# Designing a helical minibinder against a TerB family protein

The target is a TerB family tellurite resistance protein from a Flavobacteriales bacterium: MEFSENREERIAILTMLTHVSDMDGNIDEREELLIRSIAIKLNIDEQTTDDILSGTLSAEIKAPTDEWDRIPYFQMCVMASGVNGDFNEKETLYCKRLGMRLGLRDATLDKAIELFKQYYPKSVPLDLLKKTFQVNHN

The starting design is an 85-residue minibinder: MKKKKKKKKKKKSKKERLKELAEFIEELLEVFRKIWEVLNEIEKELKKNKDVKKEFKRFVVILKRLLKELEIEVKKVLKKVKKKL

Folding the sequences together gives this model.
Amino acid sequence: MEFSENREERIAILTMLTHVSDMDGNIDEREELLIRSIAIKLNIDEQTTDDILSGTLSAEIKAPTDEWDRIPYFQMCVMASGVNGDFNEKETLYCKRLGMRLGLRDATLDKAIELFKQYYPKSVPLDLLKKTFQVNHN
Amino acid sequence: MKKKKKKKKKKKSKKERLKELAEFIEELLEVFRKIWEVLNEIEKELKKNKDVKKEFKRFVVILKRLLKELEIEVKKVLKKVKKKL
Repeated sequence: MEFSENREERIAILTMLTHVSDMDGNIDEREELLIRSIAIKLNIDEQTTDDILSGTLSAEIKAPTDEWDRIPYFQMCVMASGVNGDFNEKETLYCKRLGMRLGLRDATLDKAIELFKQYYPKSVPLDLLKKTFQVNHN
Repeated sequence: MKKKKKKKKKKKSKKERLKELAEFIEELLEVFRKIWEVLNEIEKELKKNKDVKKEFKRFVVILKRLLKELEIEVKKVLKKVKKKL
């Protein structure tokens, strides 16, 4: 497997698993060891794994440069972060910070997050999301 | 004299610790299933949309493949833990 071709995907998977596994805000030693074993299987270096476990690297996931790709990318990340939660205050703030890094406006993000909650576990139709971001583009 | 508090740290037997690990692994596998469903939903929307670039569509396909490969490996670990119970 060519690591440079799949590095972003490998990091994204580990990041998603780490966020969901932190259900009570703390990962005990056994759970951390399992996560690190998964990181080794994914051929992710120890420093990158440390960054993910500390929550640092989630801000480093490179956003698609194409505007149309950013919207479904955002939805994917938001839906993945919410698989075990009910979009509490922490998860809502994470989603807003991610959306702002993707270039989406704060007021638009509130409306989009409500749509994600309404449709979950189904995706929000992309045409509706595009309309939401265009209408609230301030 | 807090010697009694040190003994409370060792209440759990090896069997109980293995049981808790097995339960955590089962919860992790359920997370894999839920993320798999998220990726399926995203993939459906990507197919409907001409503006999404092929590179991002392929990114999602690769995520699904990696998640499935991980699931196989994690299930092997679960089997080993359950055999020790």

The site is mostly helical, with a nonpolar middle that includes target I13, M16, L17, P72 and M76. Charged target residues, among them R30, K41, D66, D69 and K130, line its edges. The binder meets this surface with two helices and their connecting loop.

All structures and effects on binding here are computed, not measured. Each mutant is built from, and compared with, the best design so far, and its mutations carry forward only if it improves on that design.

## The loop and its flanking helices

Q: What happens with K to R at position 53 and I to L at position 62?

A: The pair is predicted to be very harmful. Binder K53, in the loop, forms a salt bridge with target D66, while I62, in helix 2, rests against target N6 and E9. Both mutations preserve chemical character, so shape may matter, but the mutant has no reliable placement to show which is responsible.

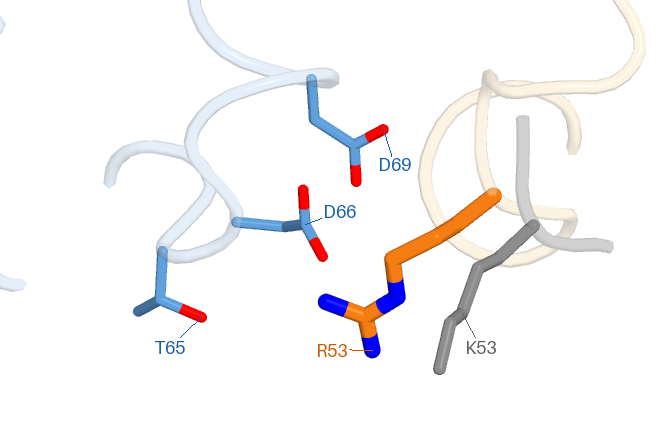
K to R at position 53, with the old side chain gray, the new one orange, and target T65, D66 and D69 blue. Here and below, any dashes link polar atoms that lie close in one sampled model; the discussion ignores those that don't recur across predictions.

Q: How does E to F at position 20 fare?

A: It is predicted to impair binding severely. Binder E20, in helix 1, pairs with the positive charge of target R30. Phenylalanine cannot form that salt bridge, a plausible cause, although the mutant's own contacts are uncertain.

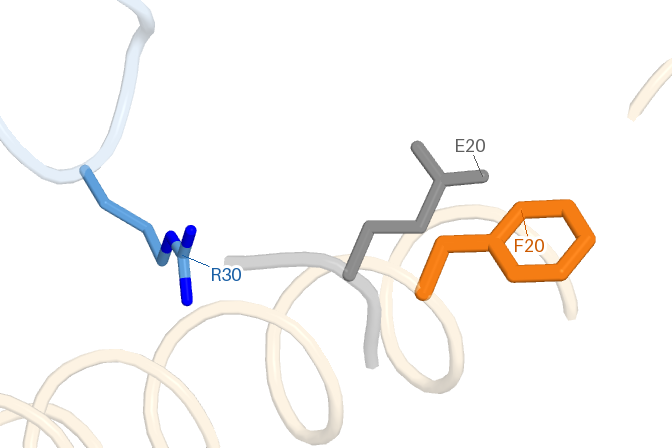
E to F at position 20, beside target R30.

Q: What about F to E at position 32 with L to N at position 66?

A: This is predicted to be very harmful. Binder F32 touches target L17, and L66 lies against target E9 and R10. Polar groups are costly to bury without partners, which may explain why no convincing complex emerges. Either mutation could be responsible.

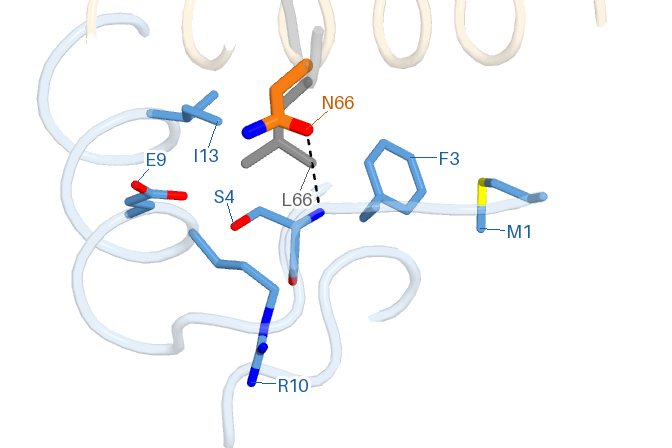
L to N at position 66, near target E9, R10 and I13.

Q: What comes of V to T at position 31 and I to V at position 62?

A: They are predicted to be harmless, with no gain to carry forward. Binder T31 keeps valine's contact with target V20, and V62 still reaches target N6 and E9. Both replacements branch near the backbone, as the originals do, which probably preserves the fit.

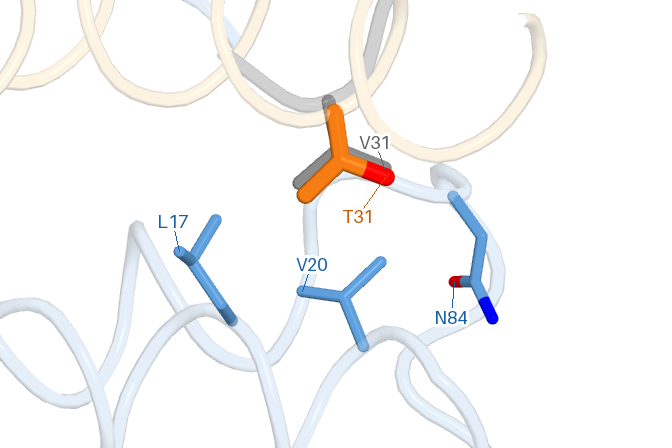
V to T at position 31, with target L17, V20 and N84.

Q: And F to N at position 56 with I to Q at position 62?

A: Together they are predicted to impair binding greatly. The ring of binder F56 sits against target D69, P72 and Y73, a surface that small, polar asparagine would probably cover poorly. However, position 62 also turns polar, and the mutant cannot be placed with confidence.

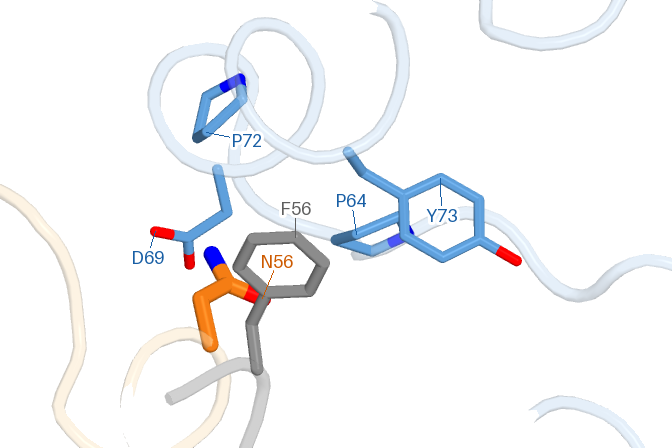
F to N at position 56, among target P64, D69, P72 and Y73.

Q: What do I to L at position 25 and V to F at position 52 do?

A: They are predicted to be very harmful. Binder I25 only grazes target L34, and V52 in the loop lightly brushes target D69, P72 and L126. A bulky ring might disturb how the loop sits, but there is no dependable model of the mutant to confirm this.

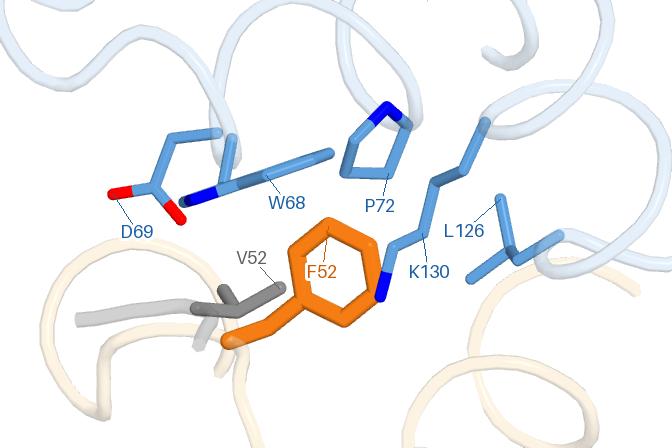
V to F at position 52, near target D69, P72 and L126.

## Along the first helix

Q: What is the effect of K to E at position 4?

A: It is predicted to improve binding, and E4 joins the best design so far. Neither side chain makes a lasting target contact, although binder L28 gains one with target I38. Glutamate might ease repulsion in this lysine-rich stretch and favor the start of the helix; direct contacts do not explain the gain.

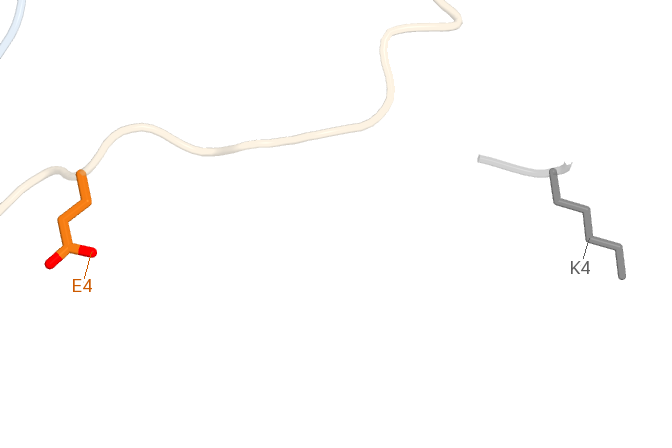
K to E at position 4, with the old binder overlaid on the new pose and no target residue close enough to draw.

Q: How about K to L at position 5 with K to H at position 34?

A: The combination is predicted to be harmful. Position 5 has no consistent target contact either way. Binder K34 hydrogen-bonds to the backbone of target V83, whereas H34 bonds to the backbone of target M79 and A80. Elsewhere, binder L28 loses target I38, and I62 loses target N6.

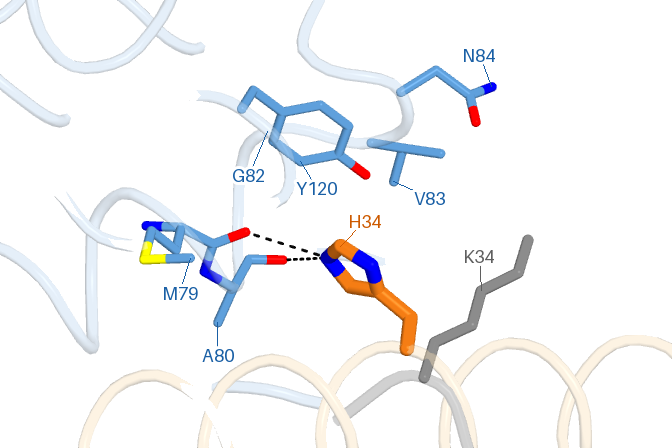
K to H at position 34, with target M79, A80, V83 and Y120.

Q: What does K to H at position 34 do alone?

A: It is predicted to impair binding, so histidine suffices for a loss. Its hydrogen bonds again go to target M79 and A80, and it touches target V20, V83 and Y120, while binder I62 again loses target N6. The contacts offer no clear cause: touching more of the target is not necessarily better.

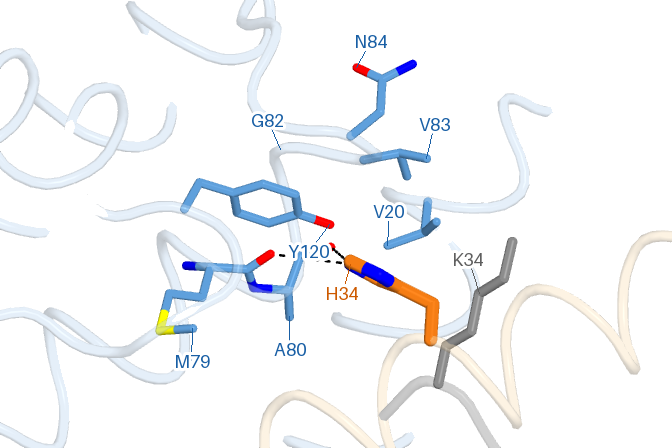
K to H at position 34, with target V20, M79, A80, V83 and Y120.

## The central patch and its edges

Q: What follows from I to H at position 42 and F to I at position 59?

A: The pair is predicted to be very harmful. Binder I42 lies against target Q75 and M76, and F59 against target E8 and E9. A polar ring may suit the methionine poorly, or branched isoleucine may fit badly at 59. The modelled complex is too uncertain to say.

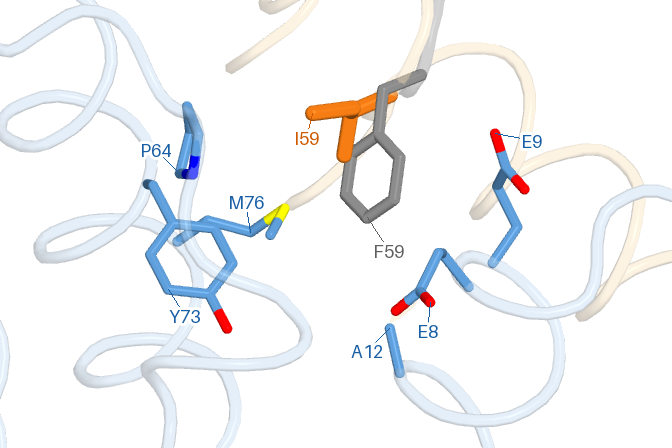
F to I at position 59, with the mutant overlaid on the earlier pose near target E8, E9 and A12.

Q: Does E to D at position 73 change anything?

A: It is predicted to be harmless but no better, so glutamate stays. Either acid only skims target K41 here. The binder shifts, bringing its F24 to target E29 and L33 while its L28 leaves target L34 and I38, changes that may offset each other.

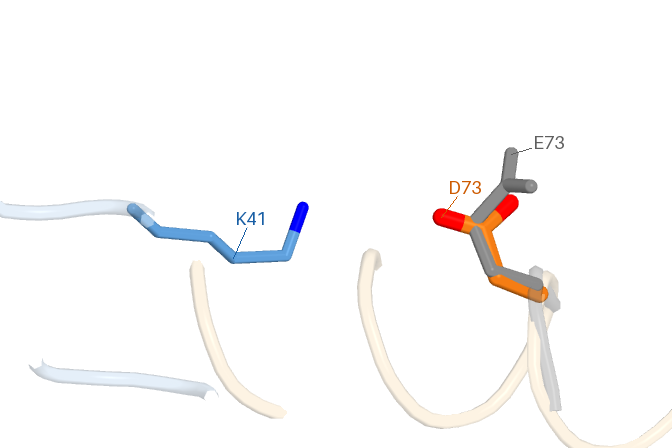
E to D at position 73 near target K41, with the old binder overlaid on the new pose.

Q: What if K to H at position 34 comes with K to S at position 53?

A: This mutant is predicted to impair binding. Binder H34 bonds to the backbone of target M79 in place of V83. Binder S53 keeps the backbone hydrogen bond to target D69 and adds another, but loses target D66. Since H34 is unfavorable alone, serine's share is unclear.

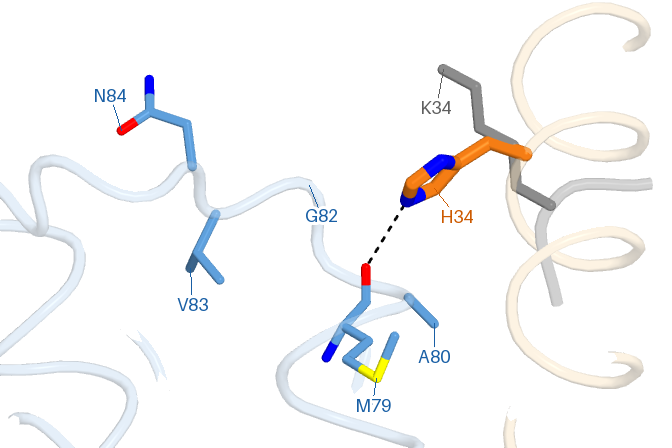
K to H at position 34, beside target M79, A80 and V83.

Q: How do K to G at position 2 and F to M at position 59 fare?

A: They are predicted to be helpful, and both carry forward. Position 2 has no stable target contact before or after. Where binder F59 meets target E8 and E9, M59 reaches target E9, A12, I13 and M16, a largely nonpolar patch that may suit a flexible side chain. The binder also shifts, and its E27 forms a salt bridge with target R30. Neither mutation is tested alone.

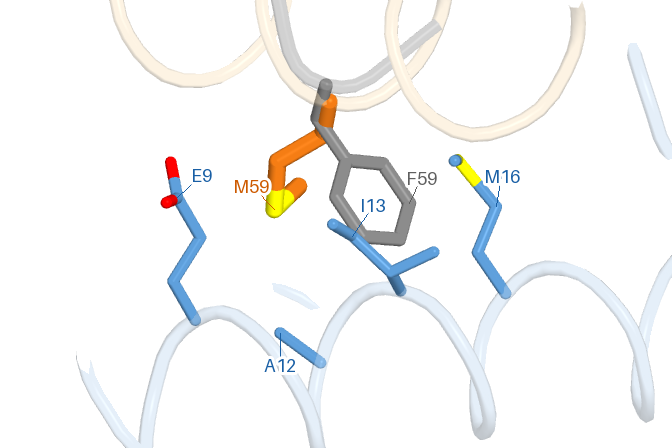
F to M at position 59 by target E9, A12, I13 and M16, with the old binder overlaid on the new pose.

Q: What about E to Q at position 41 and I to L at position 42?

A: These are predicted to be harmful. Binder position 41 trades target M79 for a hydrogen bond to S123, while position 42 keeps target M76 but swaps Q75 and M79 for P72. Binder V38, L39 and E45 also lose contacts, suggesting that this stretch of helix sits less snugly.

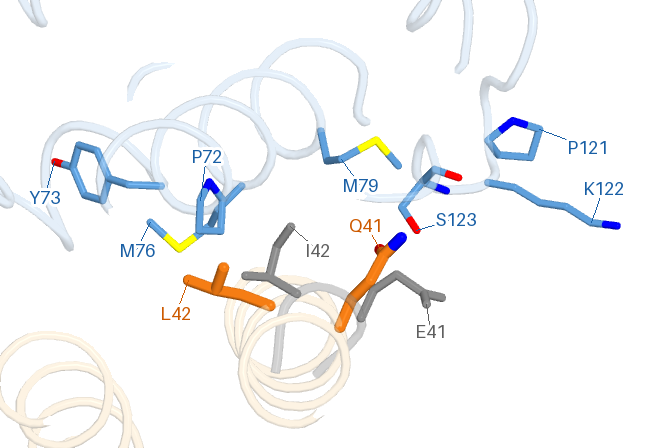
E to Q at position 41 and I to L at position 42, with target P72, M76, M79 and S123.

Q: What results from F to G at position 24 and K to F at position 34?

A: The pair is predicted to be harmless, without improvement, and is not kept. Binder G24 gives up the ring's contacts with target E29, R30 and L33. Position 34 exchanges target V83 and a hydrogen bond to N84 for contact with A80 and G82. The effects may both be small, or may cancel.

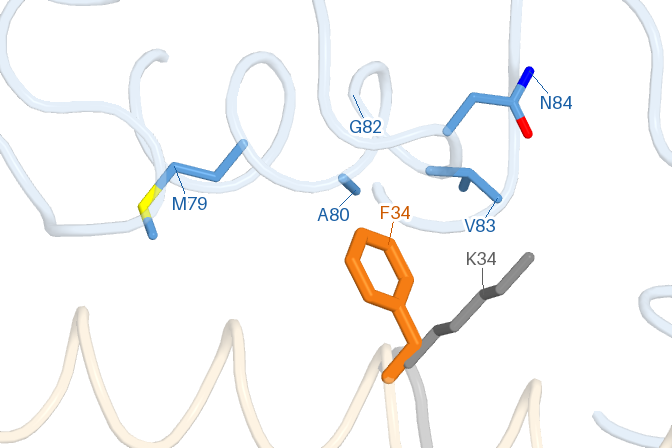
K to F at position 34, near target A80, G82, V83 and N84.

## Across both helices and the loop

Q: What happens with L to F at position 67 and E to R at position 73?

A: They are predicted to impair binding severely. Binder L67 now nestles against target L34 and I38, and E73 forms a salt bridge with target K41. A ring could crowd the first site and arginine could repel the lysine, but the mutant's position is unresolved.

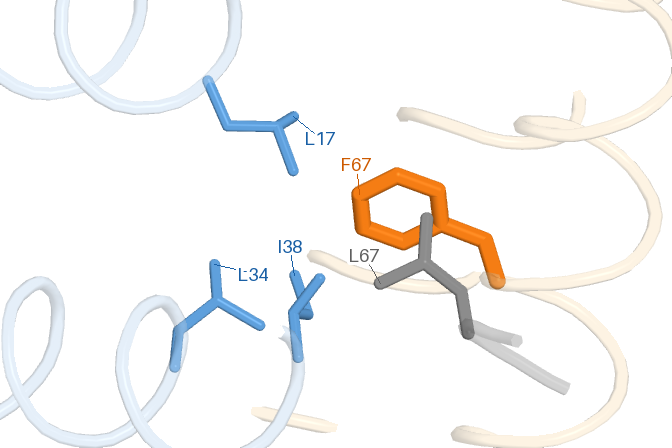
L to F at position 67, with target L17, L34 and I38.

Q: And V to L at position 31 with N to D at position 49?

A: This pair is predicted to improve binding and enters the best design so far. Binder V31 scarcely reaches target R30, E31 and L34, whereas the longer leucine settles against them. In the loop, D49 turns a hydrogen bond with target K130 into a salt bridge, despite the like charge of target D127 nearby. Either mutation or both could contribute.

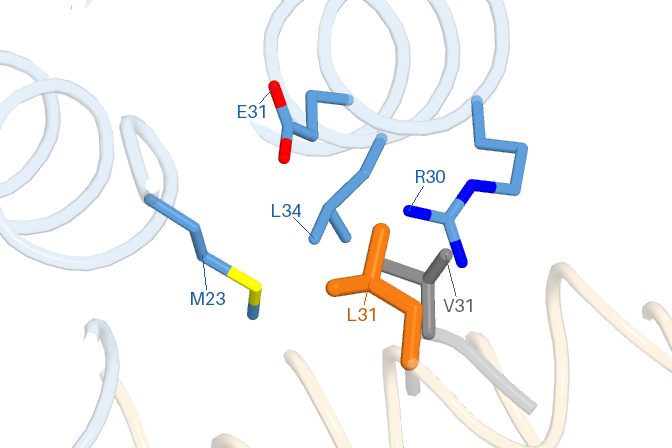
V to L at position 31, with target M23, R30, E31 and L34.

Q: What do V to F at position 52 and M to F at position 59 bring?

A: They are predicted to be harmful. Binder F52 extends beyond target P72 to D69, L126 and K130, and F59 keeps methionine's partners while adding target E9. Yet binder I42, E45 and D51 lose target M79, P125 and W68, respectively. The added bulk may unseat other parts of the interface.

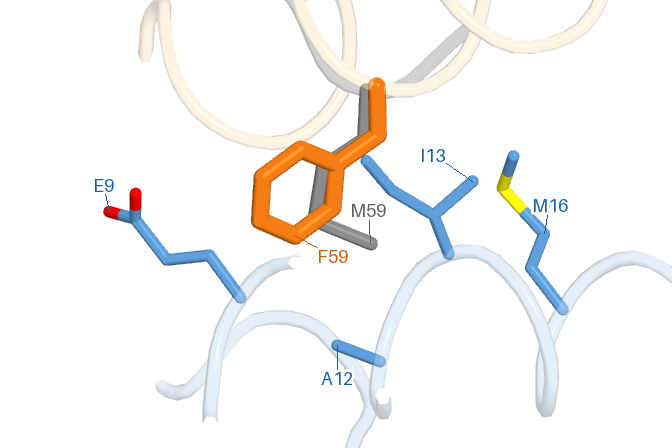
M to F at position 59, among target E9, A12, I13 and M16.

Q: How does E to H at position 45 with L to F at position 66 turn out?

A: It is predicted to be very harmful. Binder E45 lies along target P125 and L126, hydrogen-bonding to the latter's backbone, while L66 fits among target F3, I38, K41 and L42. Losing that bond or overfilling that pocket could be the cause, though no trustworthy arrangement emerges.

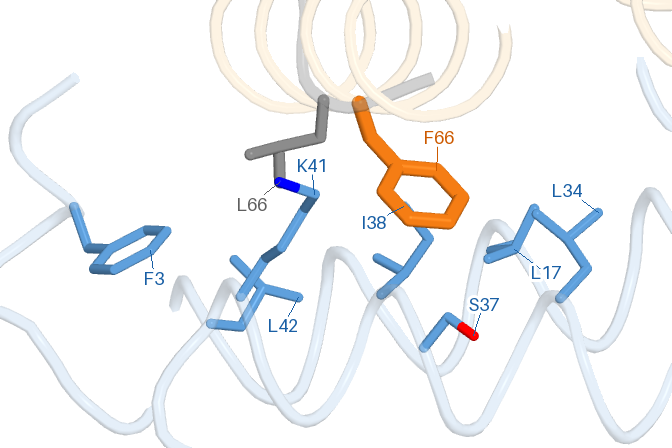
L to F at position 66, among target F3, I38, K41 and L42.

## The whole interface

The best design overall combines K to G at position 2, K to E at position 4, V to L at position 31, N to D at position 49 and F to M at position 59. Together these are predicted to improve binding greatly over the start.

Its sequence is: MGKEKKKKKKKKSKKERLKELAEFIEELLELFRKIWEVLNEIEKELKKDKDVKKEFKRMVVILKRLLKELEIEVKKVLKKVKKKL

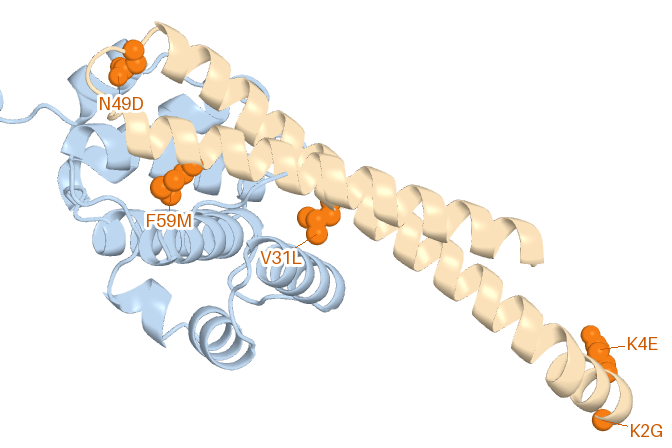
The final complex, with the target pale blue, the binder pale orange and side chains that differ from the start as orange spheres.

The predictions favor a nonpolar face spanning both binder helices. Binder I42 and F56 cover the area around target M76, M59 meets target A12, I13 and M16, and leucines at 31, 66 and 67 line the target helix bearing L34 and I38. At the edges, they favor complementary polar groups: binder D49 and D51 by target K130, E69 and E73 by target K41, K53 by target D66, and E45 at the backbone of target L126. Away from the interface, glutamate is preferred to lysine at binder position 4.

The clearest mutations to avoid, each predicted to be harmful alone, are E to F at position 20 and K to H at position 34. With less certainty, because the evidence comes from paired mutations, the predictions also disfavor polar side chains at binder positions 32, 42, 56 and 66, bulky rings at 52, 66 and 67, and a positive charge at 73.